Interviewer: The target is an ABM domain-containing protein from Actinomycetota, with this sequence: MKTIVVRYQVKPNRADENQQLIEAVFAQLDEREPEGFTYKVFRLEDGVSFIHVVIEHDVDHADSLQAVPAFQAFVADIADRCDVPPVAMGATVVGGYR

The starting nanobody, numbered sequentially along its chain, is: QVQLVESGGGLVQAGDSLRLSCAASGRTVEGHSFGWFRQALGKEREFVAVISADDGNTYYTDSVKGRFTISRDNAKNTVYLQMNSLKPEDTAVYYCARALILLEGLPWSPELYVYWGQGTQVTVSS

Predicted structure:
Amino acid sequence: MKTIVVRYQVKPNRADENQQLIEAVFAQLDEREPEGFTYKVFRLEDGVSFIHVVIEHDVDHADSLQAVPAFQAFVADIADRCDVPPVAMGATVVGGYR
Amino acid sequence: QVQLVESGGGLVQAGDSLRLSCAASGRTVEGHSFGWFRQALGKEREFVAVISADDGNTYYTDSVKGRFTISRDNAKNTVYLQMNSLKPEDTAVYYCARALILLEGLPWSPELYVYWGQGTQVTVSS
């Protein structure tokens, strides 16, 4: 099991665009139903900060989030959308409820 | 369990070429992103190259651009690093790794990689 947490801050005039790109990712995930990972995205209440959490549950059987076309579209110009560039950190799940 | 096994390292002279192989077992290389990192004695592990999951886009650290080529062969379940015009500065243990995700701004971050091979030594003498 591997967990990555990514945080970044987008330019204020690009924040709705960033959210729309992420929503397209989840629409394709709902349609394709890939397996083996948990993926959640939070837009913080400042309206510009985003947190992505990816948990790969079964390293032998997990499908690739990176292979989803909408995810590729989301990452293609992420640096240009950001005021604070993405920072990734590995994490350990210490607990979950629901 | 997934294993990544590097091979093809060795002792060569400056200007020589080597091809490193990363054989994956328990998991296909198709559909996943894989990278090469290297660690010289007394230094931190550094990014060398990555090949992305679907479209085959590649990224390289500046010091190897034009000399190194990353590729994959899905039929052999293997990722390669072709290293041309080798320099003494390329001396290191080379590691293969699978990325969990690949962000265009962060291909060099080891935290994005979930598996690491044991490494293969490349030594380039002057």
């Amino acid at each position: 099991m591997k967990t990555i947490v990514v945080r970044y801050q987008v330019k204020p005039n690009r924040a709705d665009e960033n959210q729309q790109l992420i929503e397209a990712v989840f629409a394709q995930l709902d349609e394709r139903e890939p397996e083996g990972f948990t993926y959640k995205v939070f837009r913080l209440e400042d309206g510009v900060s985003f947190i992505h959490v990816v948990i790969e549950h079964d390293v032998d059987h997990a499908d690739s989030l990176q292979a989803v076309p909408a995810f590729q579209a989301f990452v293609a110009d992420i640096a240009d959308r950001c005021d604070v560039p993405p920072v990734a950190m590995g994490a350990t799940v210490v607990g979950g409820y629901r | 369990q997934v294993q990544l096994v590097e091979s093809g390292g060795g002792l060569v002279q400056a200007g020589d070429s080597l091809r490193l192989s990363c054989a994956a077992s328990g998991r296909t290389v198709e559909g996943h992103s894989f990278g090469w990192f290297r660690q010289a004695l007394g230094k931190e592990r550094e990014f060398v190259a990555v090949i992305s999951a679907d479209d085959g886009n590649t990224y390289y650290t500046d010091s190897v651009k034009g000399r190194f080529t990353i590729s994959r062969d899905n039929a052999k379940n293997t990722v390669y690093l072709q290293m041309n015009s080798l320099k003494p500065e390329d001396t290191a243990v080379y590691y293969c790794a699978r990325a969990l995700i690949l962000l265009e701004g962060l291909p060099w971050s080891p935290e994005l990689y979930v598996y690491w091979g044991q490494g293969t030594q490349v030594t380039v003498s002057s």

Designer: All the structures and effects I describe are computed predictions, and real binding may differ.

Interviewer: What does L106I+L112V, in the binder's CDR3 loop, do?

Designer: Predicted binding stays about the same. Isoleucine at 106 rests against the target's Pro86, as leucine does. The shorter Val112 only grazes target Ile4 and Ala88, which Leu112 lies against, while binder Ile101 gains contact with Ile4 and binder Leu103 with Pro86. Those gains may offset the loss. The starting design remains the reference, meaning the best so far, on which each new design is built.

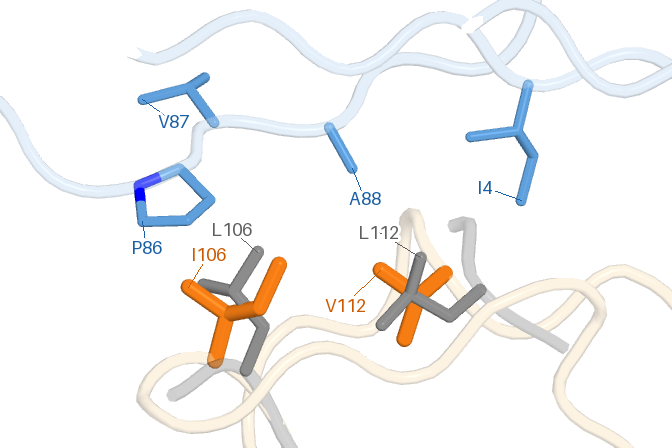
L106I+L112V near target Ile4, Pro86 and Ala88, with old side chains in gray, new ones in orange and target residues in blue. The close-ups each come from a single predicted structure, whose polar contacts are dashed; a bond that most other predictions lack is treated as absent in the text.

Interviewer: How about G31Q+E104V, in CDR1 and CDR3?

Designer: The pair is predicted to diminish binding. In the reference, binder Gly31 makes a backbone hydrogen bond to target Ser64, and binder Glu104 brushes target Val75, Ala76 and Asp77. The new design cannot be placed reliably on the target, so contacts cannot explain the result or single out either replacement.

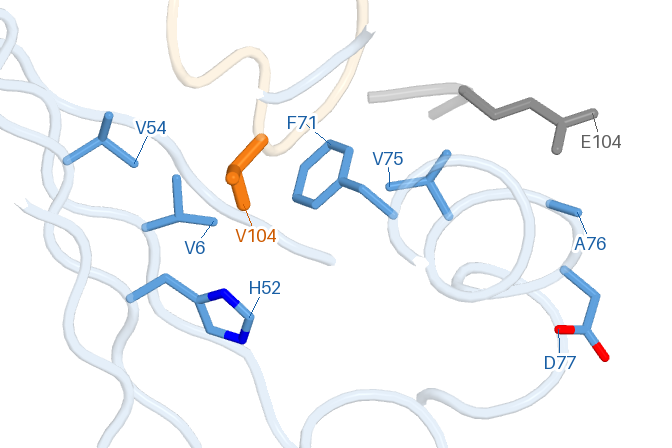
E104V, with the variant laid onto the reference's pose, near target Val75, Ala76 and Asp77.

Interviewer: And G31D+I101L, in the same loops?

Designer: The modelled interaction is essentially unchanged. Asp31 keeps the backbone bond to target Ser64. Leu101 settles against target Val54 and Phe71, whereas Ile101 only skims that area. Other contacts shift both ways: binder His32 gains a hydrogen bond to the backbone of target Ala62, for example, and binder Arg27 loses one to that of target Val59. Neither replacement is kept.

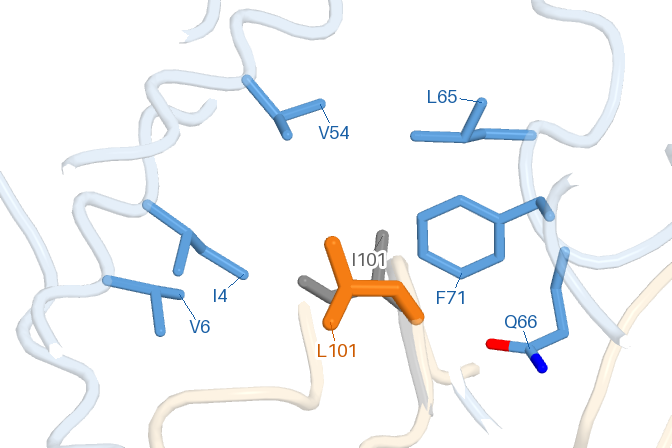
I101L among target Ile4, Val54, Leu65 and Phe71.

Interviewer: What comes of L102S+E104M, both in CDR3?

Designer: There is little change in predicted binding, and the reference stands. Ser102 loses the leucine's backbone hydrogen bond and close contact with target Gln66. Meanwhile the long, nonpolar Met104 reaches target Val6, Tyr8 and Phe74. A gain at one position may cancel a loss at the other, though this design cannot separate them.

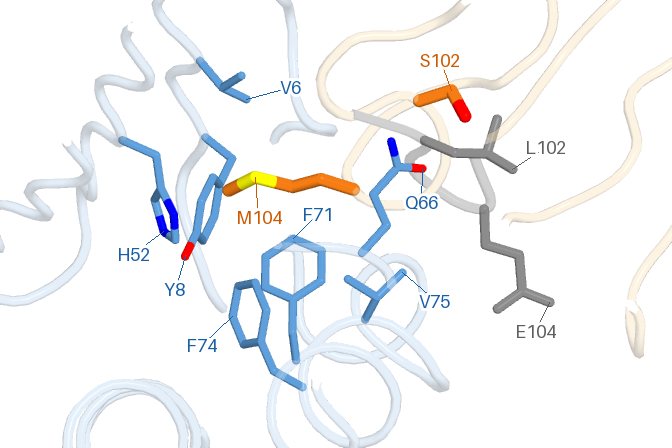
L102S+E104M, with the old binder laid onto the new pose, near target Val6, Tyr8, Gln66 and Phe74.

Interviewer: What about E104P alone?

Designer: It is predicted to boost binding. The glutamate makes only glancing contact with the target, while the proline ring sits against Val75 in a target helix. A compact nonpolar residue plausibly suits that surface better than a charged one, and proline may also steady the loop by restricting its backbone. Although binder Val2 loses its backbone bond to target Asp60, this design becomes the reference.

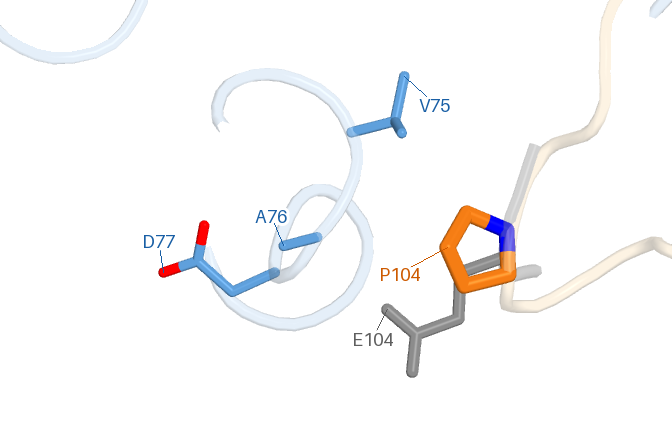
E104P beside target Val75, Ala76 and Asp77.

Interviewer: In CDR2, what does A53G do?

Designer: Expected binding holds level. The alanine touches target Gln66 and Ala67, and glycine, lacking its methyl group, has no lasting contact. That suggests the methyl contributes little. Ala53 stays.

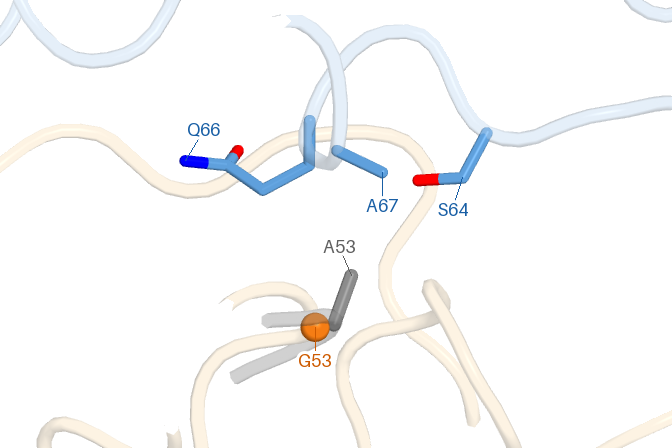
A53G near target Ser64, Gln66 and Ala67.

Interviewer: How does G31T+L106I fare?

Designer: The modelled interaction gets stronger, and both replacements enter the reference. Thr31 makes the backbone hydrogen bond to target Ser64, a residue that Gly31 only grazes once Pro104 is present. Ile106 keeps the leucine's contact with target Pro86, and binder Tyr115 gains a hydrogen bond to target Glu56. Both new side chains branch close to the backbone and might firm up their loops, but neither can take the credit alone.

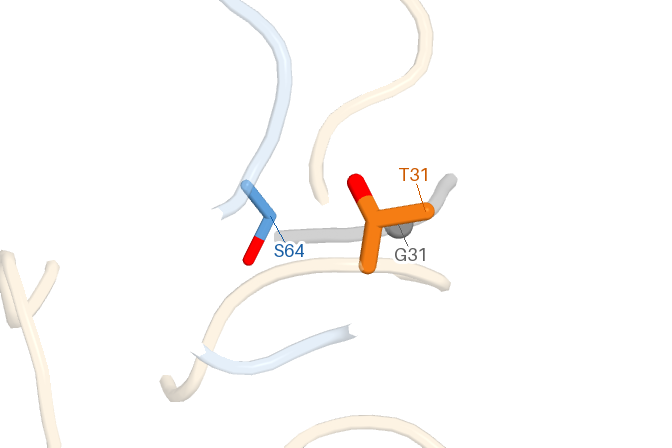
G31T next to target Ser64.

Interviewer: What happens with S33A+L100I, in CDR1 and CDR3?

Designer: Binding is predicted to diminish, so the pair is dropped. Alanine lacks the hydroxyl of Ser33, and the hydrogen bond to target Gln66 disappears. Leu100 lies across Ile4, Val54 and Glu56 on the target's strands, and isoleucine trades the Glu56 contact for Lys2. The lost bond, the altered fit or both could be responsible.

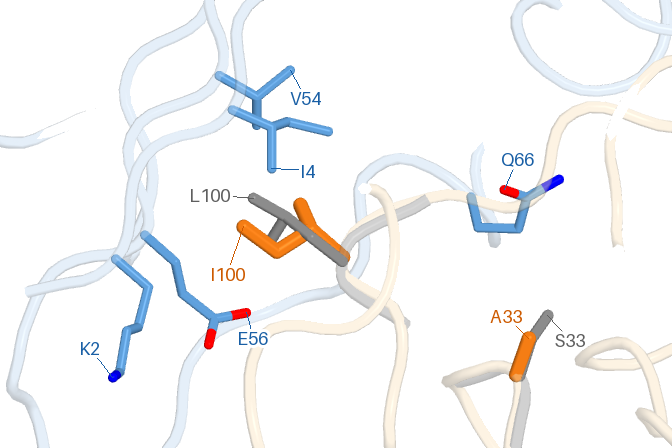
S33A+L100I with target Lys2, Ile4, Val54, Glu56 and Gln66.

Interviewer: And L112V, this time by itself?

Designer: The modelled interaction gets much weaker. Leu112 rests on target Ala88, whereas valine hardly reaches it or Ile4. Binder Tyr115 also loses its bond to target Glu56, although binder Pro104 picks up target Ile78. The same replacement is tolerated alongside L106I in the starting design, so the cost of shortening this side chain seems to depend on the surrounding sequence. Leu112 stays.

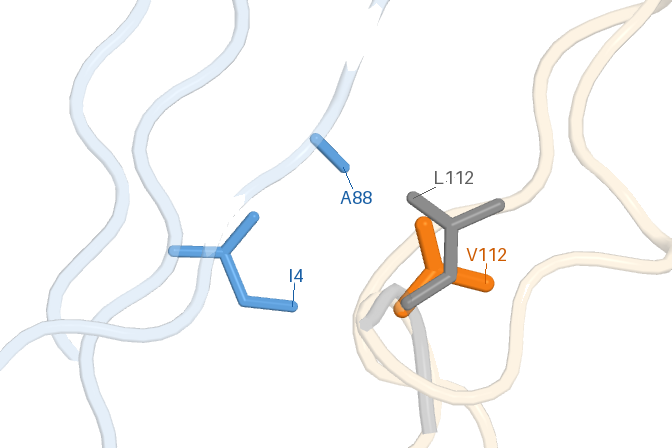
L112V near target Ile4 and Ala88.

Interviewer: What is the result of L102H?

Designer: It is predicted to diminish binding and is not kept. Histidine makes the same backbone hydrogen bond to target Gln66 as leucine, so the contacts do not explain the decline.

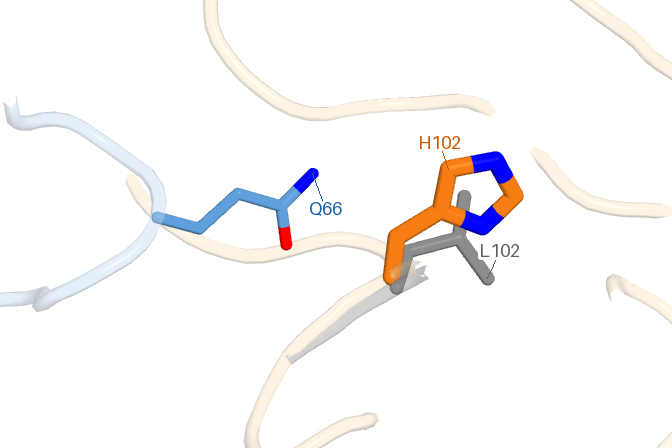
L102H beside target Gln66.

Interviewer: How about L100H+I106W, both in CDR3?

Designer: Predicted binding falls sharply, and the reference is unchanged. There, Leu100 covers target Ile4, Val54 and Glu56, and Ile106 meets target Pro86. The new design has no dependable placement, so its contacts are unknown. A polar ring at 100 or a bulky one at 106 may fit these largely nonpolar spots poorly, but that is conjecture.

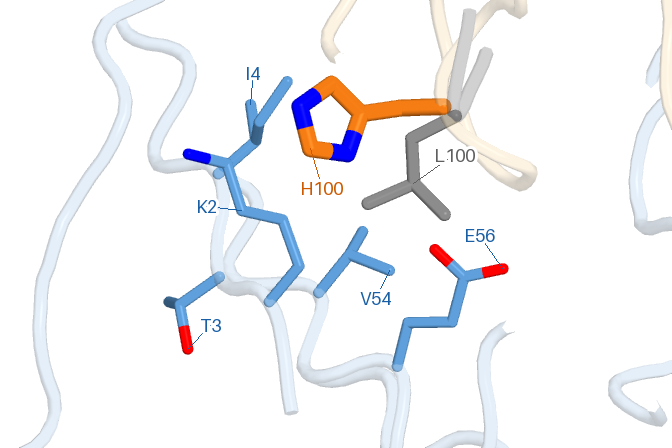
L100H near target Lys2, Ile4, Val54 and Glu56.

Interviewer: What does H32Q+L100F do, pairing CDR1 with CDR3?

Designer: This makes the modelled interaction far weaker. His32 leans on target Ser64, while glutamine merely brushes target Ala62. Phe100 retains target Val54 and Glu56 but loses Ile4, and the bond from binder Tyr115 to Glu56 goes too. The flat aromatic ring may match the strands less well than leucine, though the change at 32 could matter as much. Both are set aside.

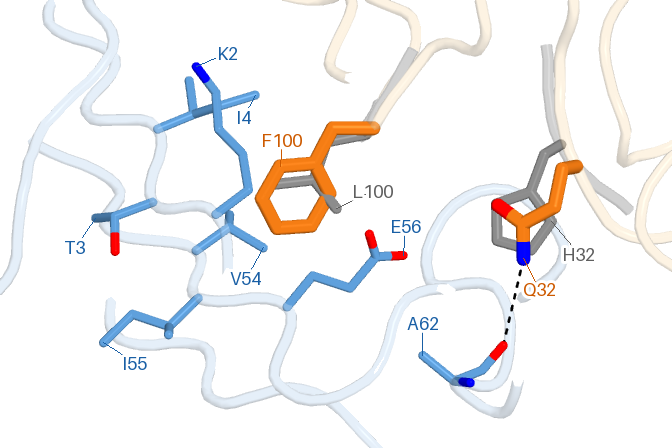
H32Q+L100F with target Ile4, Val54, Glu56 and Ala62.

Interviewer: And E30S, in CDR1?

Designer: It makes no appreciable difference to predicted binding. Neither glutamate nor serine holds a steady contact with the target, which probably explains why removing the charge matters so little. The reference keeps Glu30.

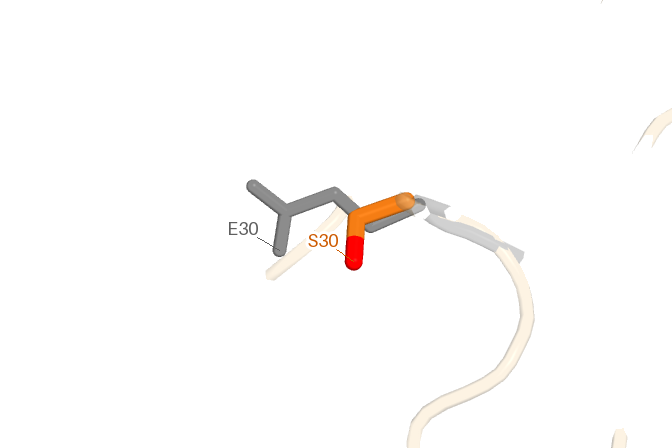
E30S, with no target residue close enough to be drawn.

Interviewer: Back in CDR3, what about G105E?

Designer: The modelled interaction weakens. Glutamate presses against target Ala79, which glycine scarcely reaches, but the neighbouring binder residue Ile106 comes away from target Pro86. Glycine permits backbone shapes that other residues disfavor, and the loop may need that freedom to seat Ile106. Gly105 is retained.

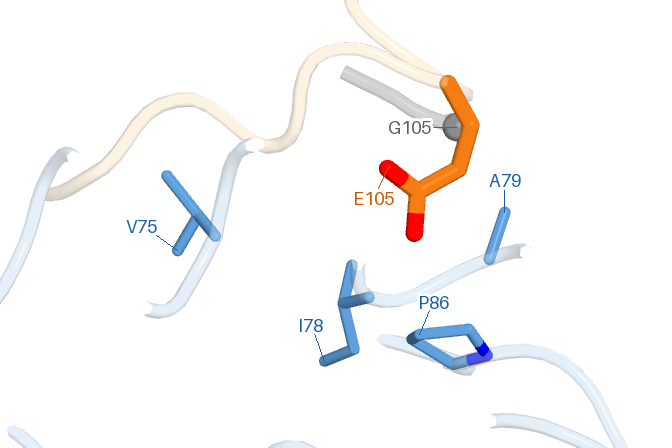
G105E near target Val75, Ile78, Ala79 and Pro86.

Interviewer: What happens with L103I, in the same loop?

Designer: This replacement is predicted to boost binding, and it joins the reference. Leucine touches target Val6 and Val75. Isoleucine keeps only Val6, and binder Tyr115 loses its bond to target Glu56, so the contacts do not account for the gain. Branching nearer the backbone might favor a suitable loop shape, but that is only an inference.

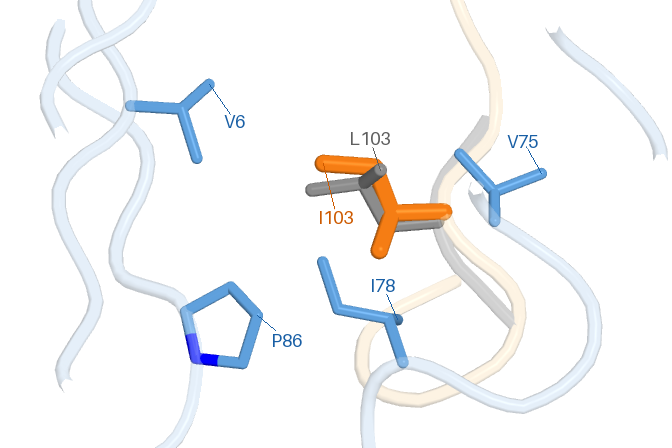
L103I among target Val6, Val75, Ile78 and Pro86.

Interviewer: How does A53P fare in CDR2?

Designer: Modelled binding is much as before. Proline nestles against target Gln66, which alanine only skims in this reference, and binder Tyr115 regains its bond to target Glu56. With glycine also making little difference, position 53 appears tolerant of small residues. The proline is not carried forward.

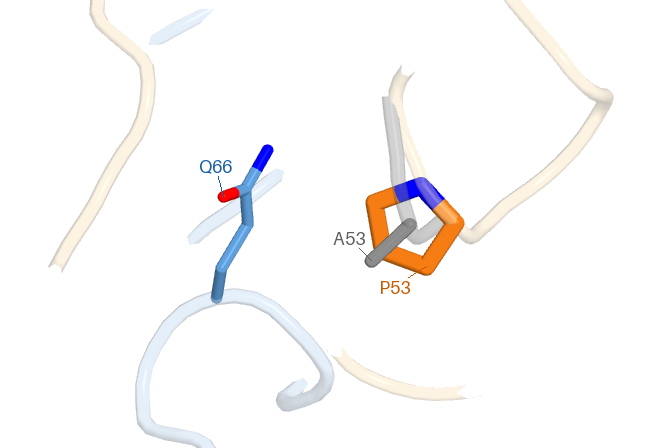
A53P beside target Gln66.

Interviewer: What about L102G+S109L, both in CDR3?

Designer: Together they are predicted to diminish binding greatly. Gly102 preserves the backbone bond to target Gln66, and position 109 exchanges a faint contact with target Ala88 for one with Pro86. Binder Ile103, however, loses target Val6. Glycine might loosen that stretch of the loop, but its effect cannot be separated from that of Leu109. Neither is adopted.

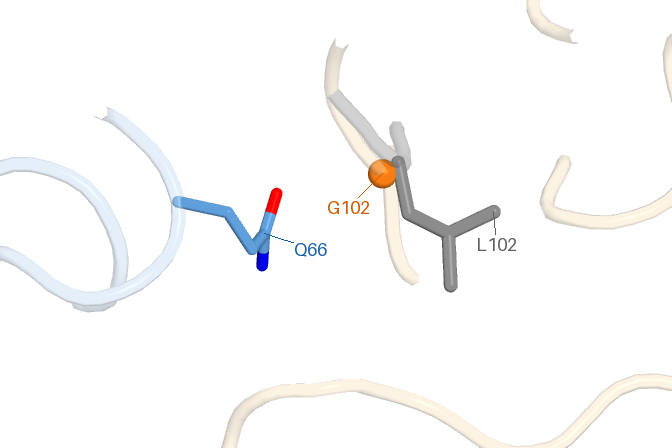
L102G next to target Gln66.

Interviewer: And S33A+L100V?

Designer: The modelled interaction gets weaker, so the reference holds. Ala33 again gives up the hydrogen bond to target Gln66, and the shorter Val100 reaches target Ile4 and Glu56 but misses Val54. Binder Ile101 also loses Ile4, and binder Val114 and Tyr115 lose contacts with target Lys2. New hydrogen bonds to target Val59, Asp60 and Ala62 apparently do not compensate. The share of each replacement is unresolved.

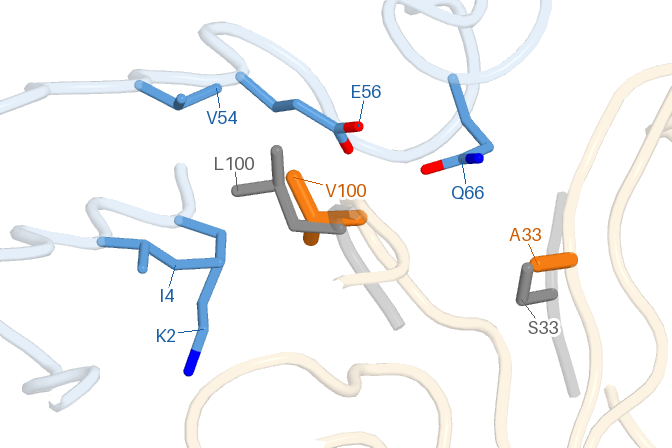
S33A+L100V with target Lys2, Ile4, Val54, Glu56 and Gln66.

Interviewer: Which design is best overall?

Designer: The one carrying G31T+L103I+E104P+L106I, which is predicted to bind far more strongly than the start and has a confidently modelled interface. Its sequence is: QVQLVESGGGLVQAGDSLRLSCAASGRTVETHSFGWFRQALGKEREFVAVISADDGNTYYTDSVKGRFTISRDNAKNTVYLQMNSLKPEDTAVYYCARALILIPGIPWSPELYVYWGQGTQVTVSS

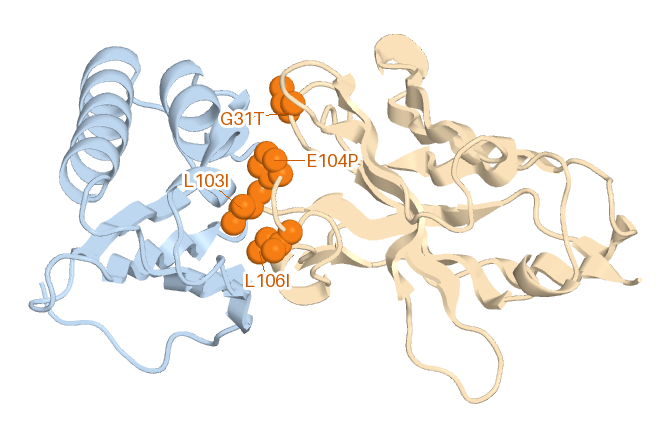
The whole final complex, with the target in pale blue, the binder in pale orange and the side chains that differ from the start as orange spheres.

Interviewer: What does this target want from a binder?

Designer: The predictions favor a CDR3 that lays medium-sized aliphatic side chains over the target's strands and helices. Binder Leu100 covers target Ile4, Val54 and Glu56, and binder Ile101 meets target Ile4, Leu65 and Phe71. The binder's Ile103, Pro104, Ile106 and Leu112 meet the target's Val6, Val75, Pro86 and Ala88, respectively. Isoleucine at 103 and proline at 104 have the clearest support, since each boosts predicted binding as a single replacement.

Around that patch, the favored design has polar anchors. Binder Ser33, Ser52 and the backbone of Leu102 hydrogen-bond to target Gln66, the backbone of binder Thr31 bonds to target Ser64, and binder Arg98 forms a salt bridge with target Glu56. Binder positions 30 and 53 look more forgiving.

The predictions argue against histidine at 102, glutamate at 105 and, in the improved loop, valine at 112. They also disfavor every design that replaces Leu100 or Ser33, as well as the pairs G31Q+E104V and L102G+S109L, although none of those designs isolates a single cause.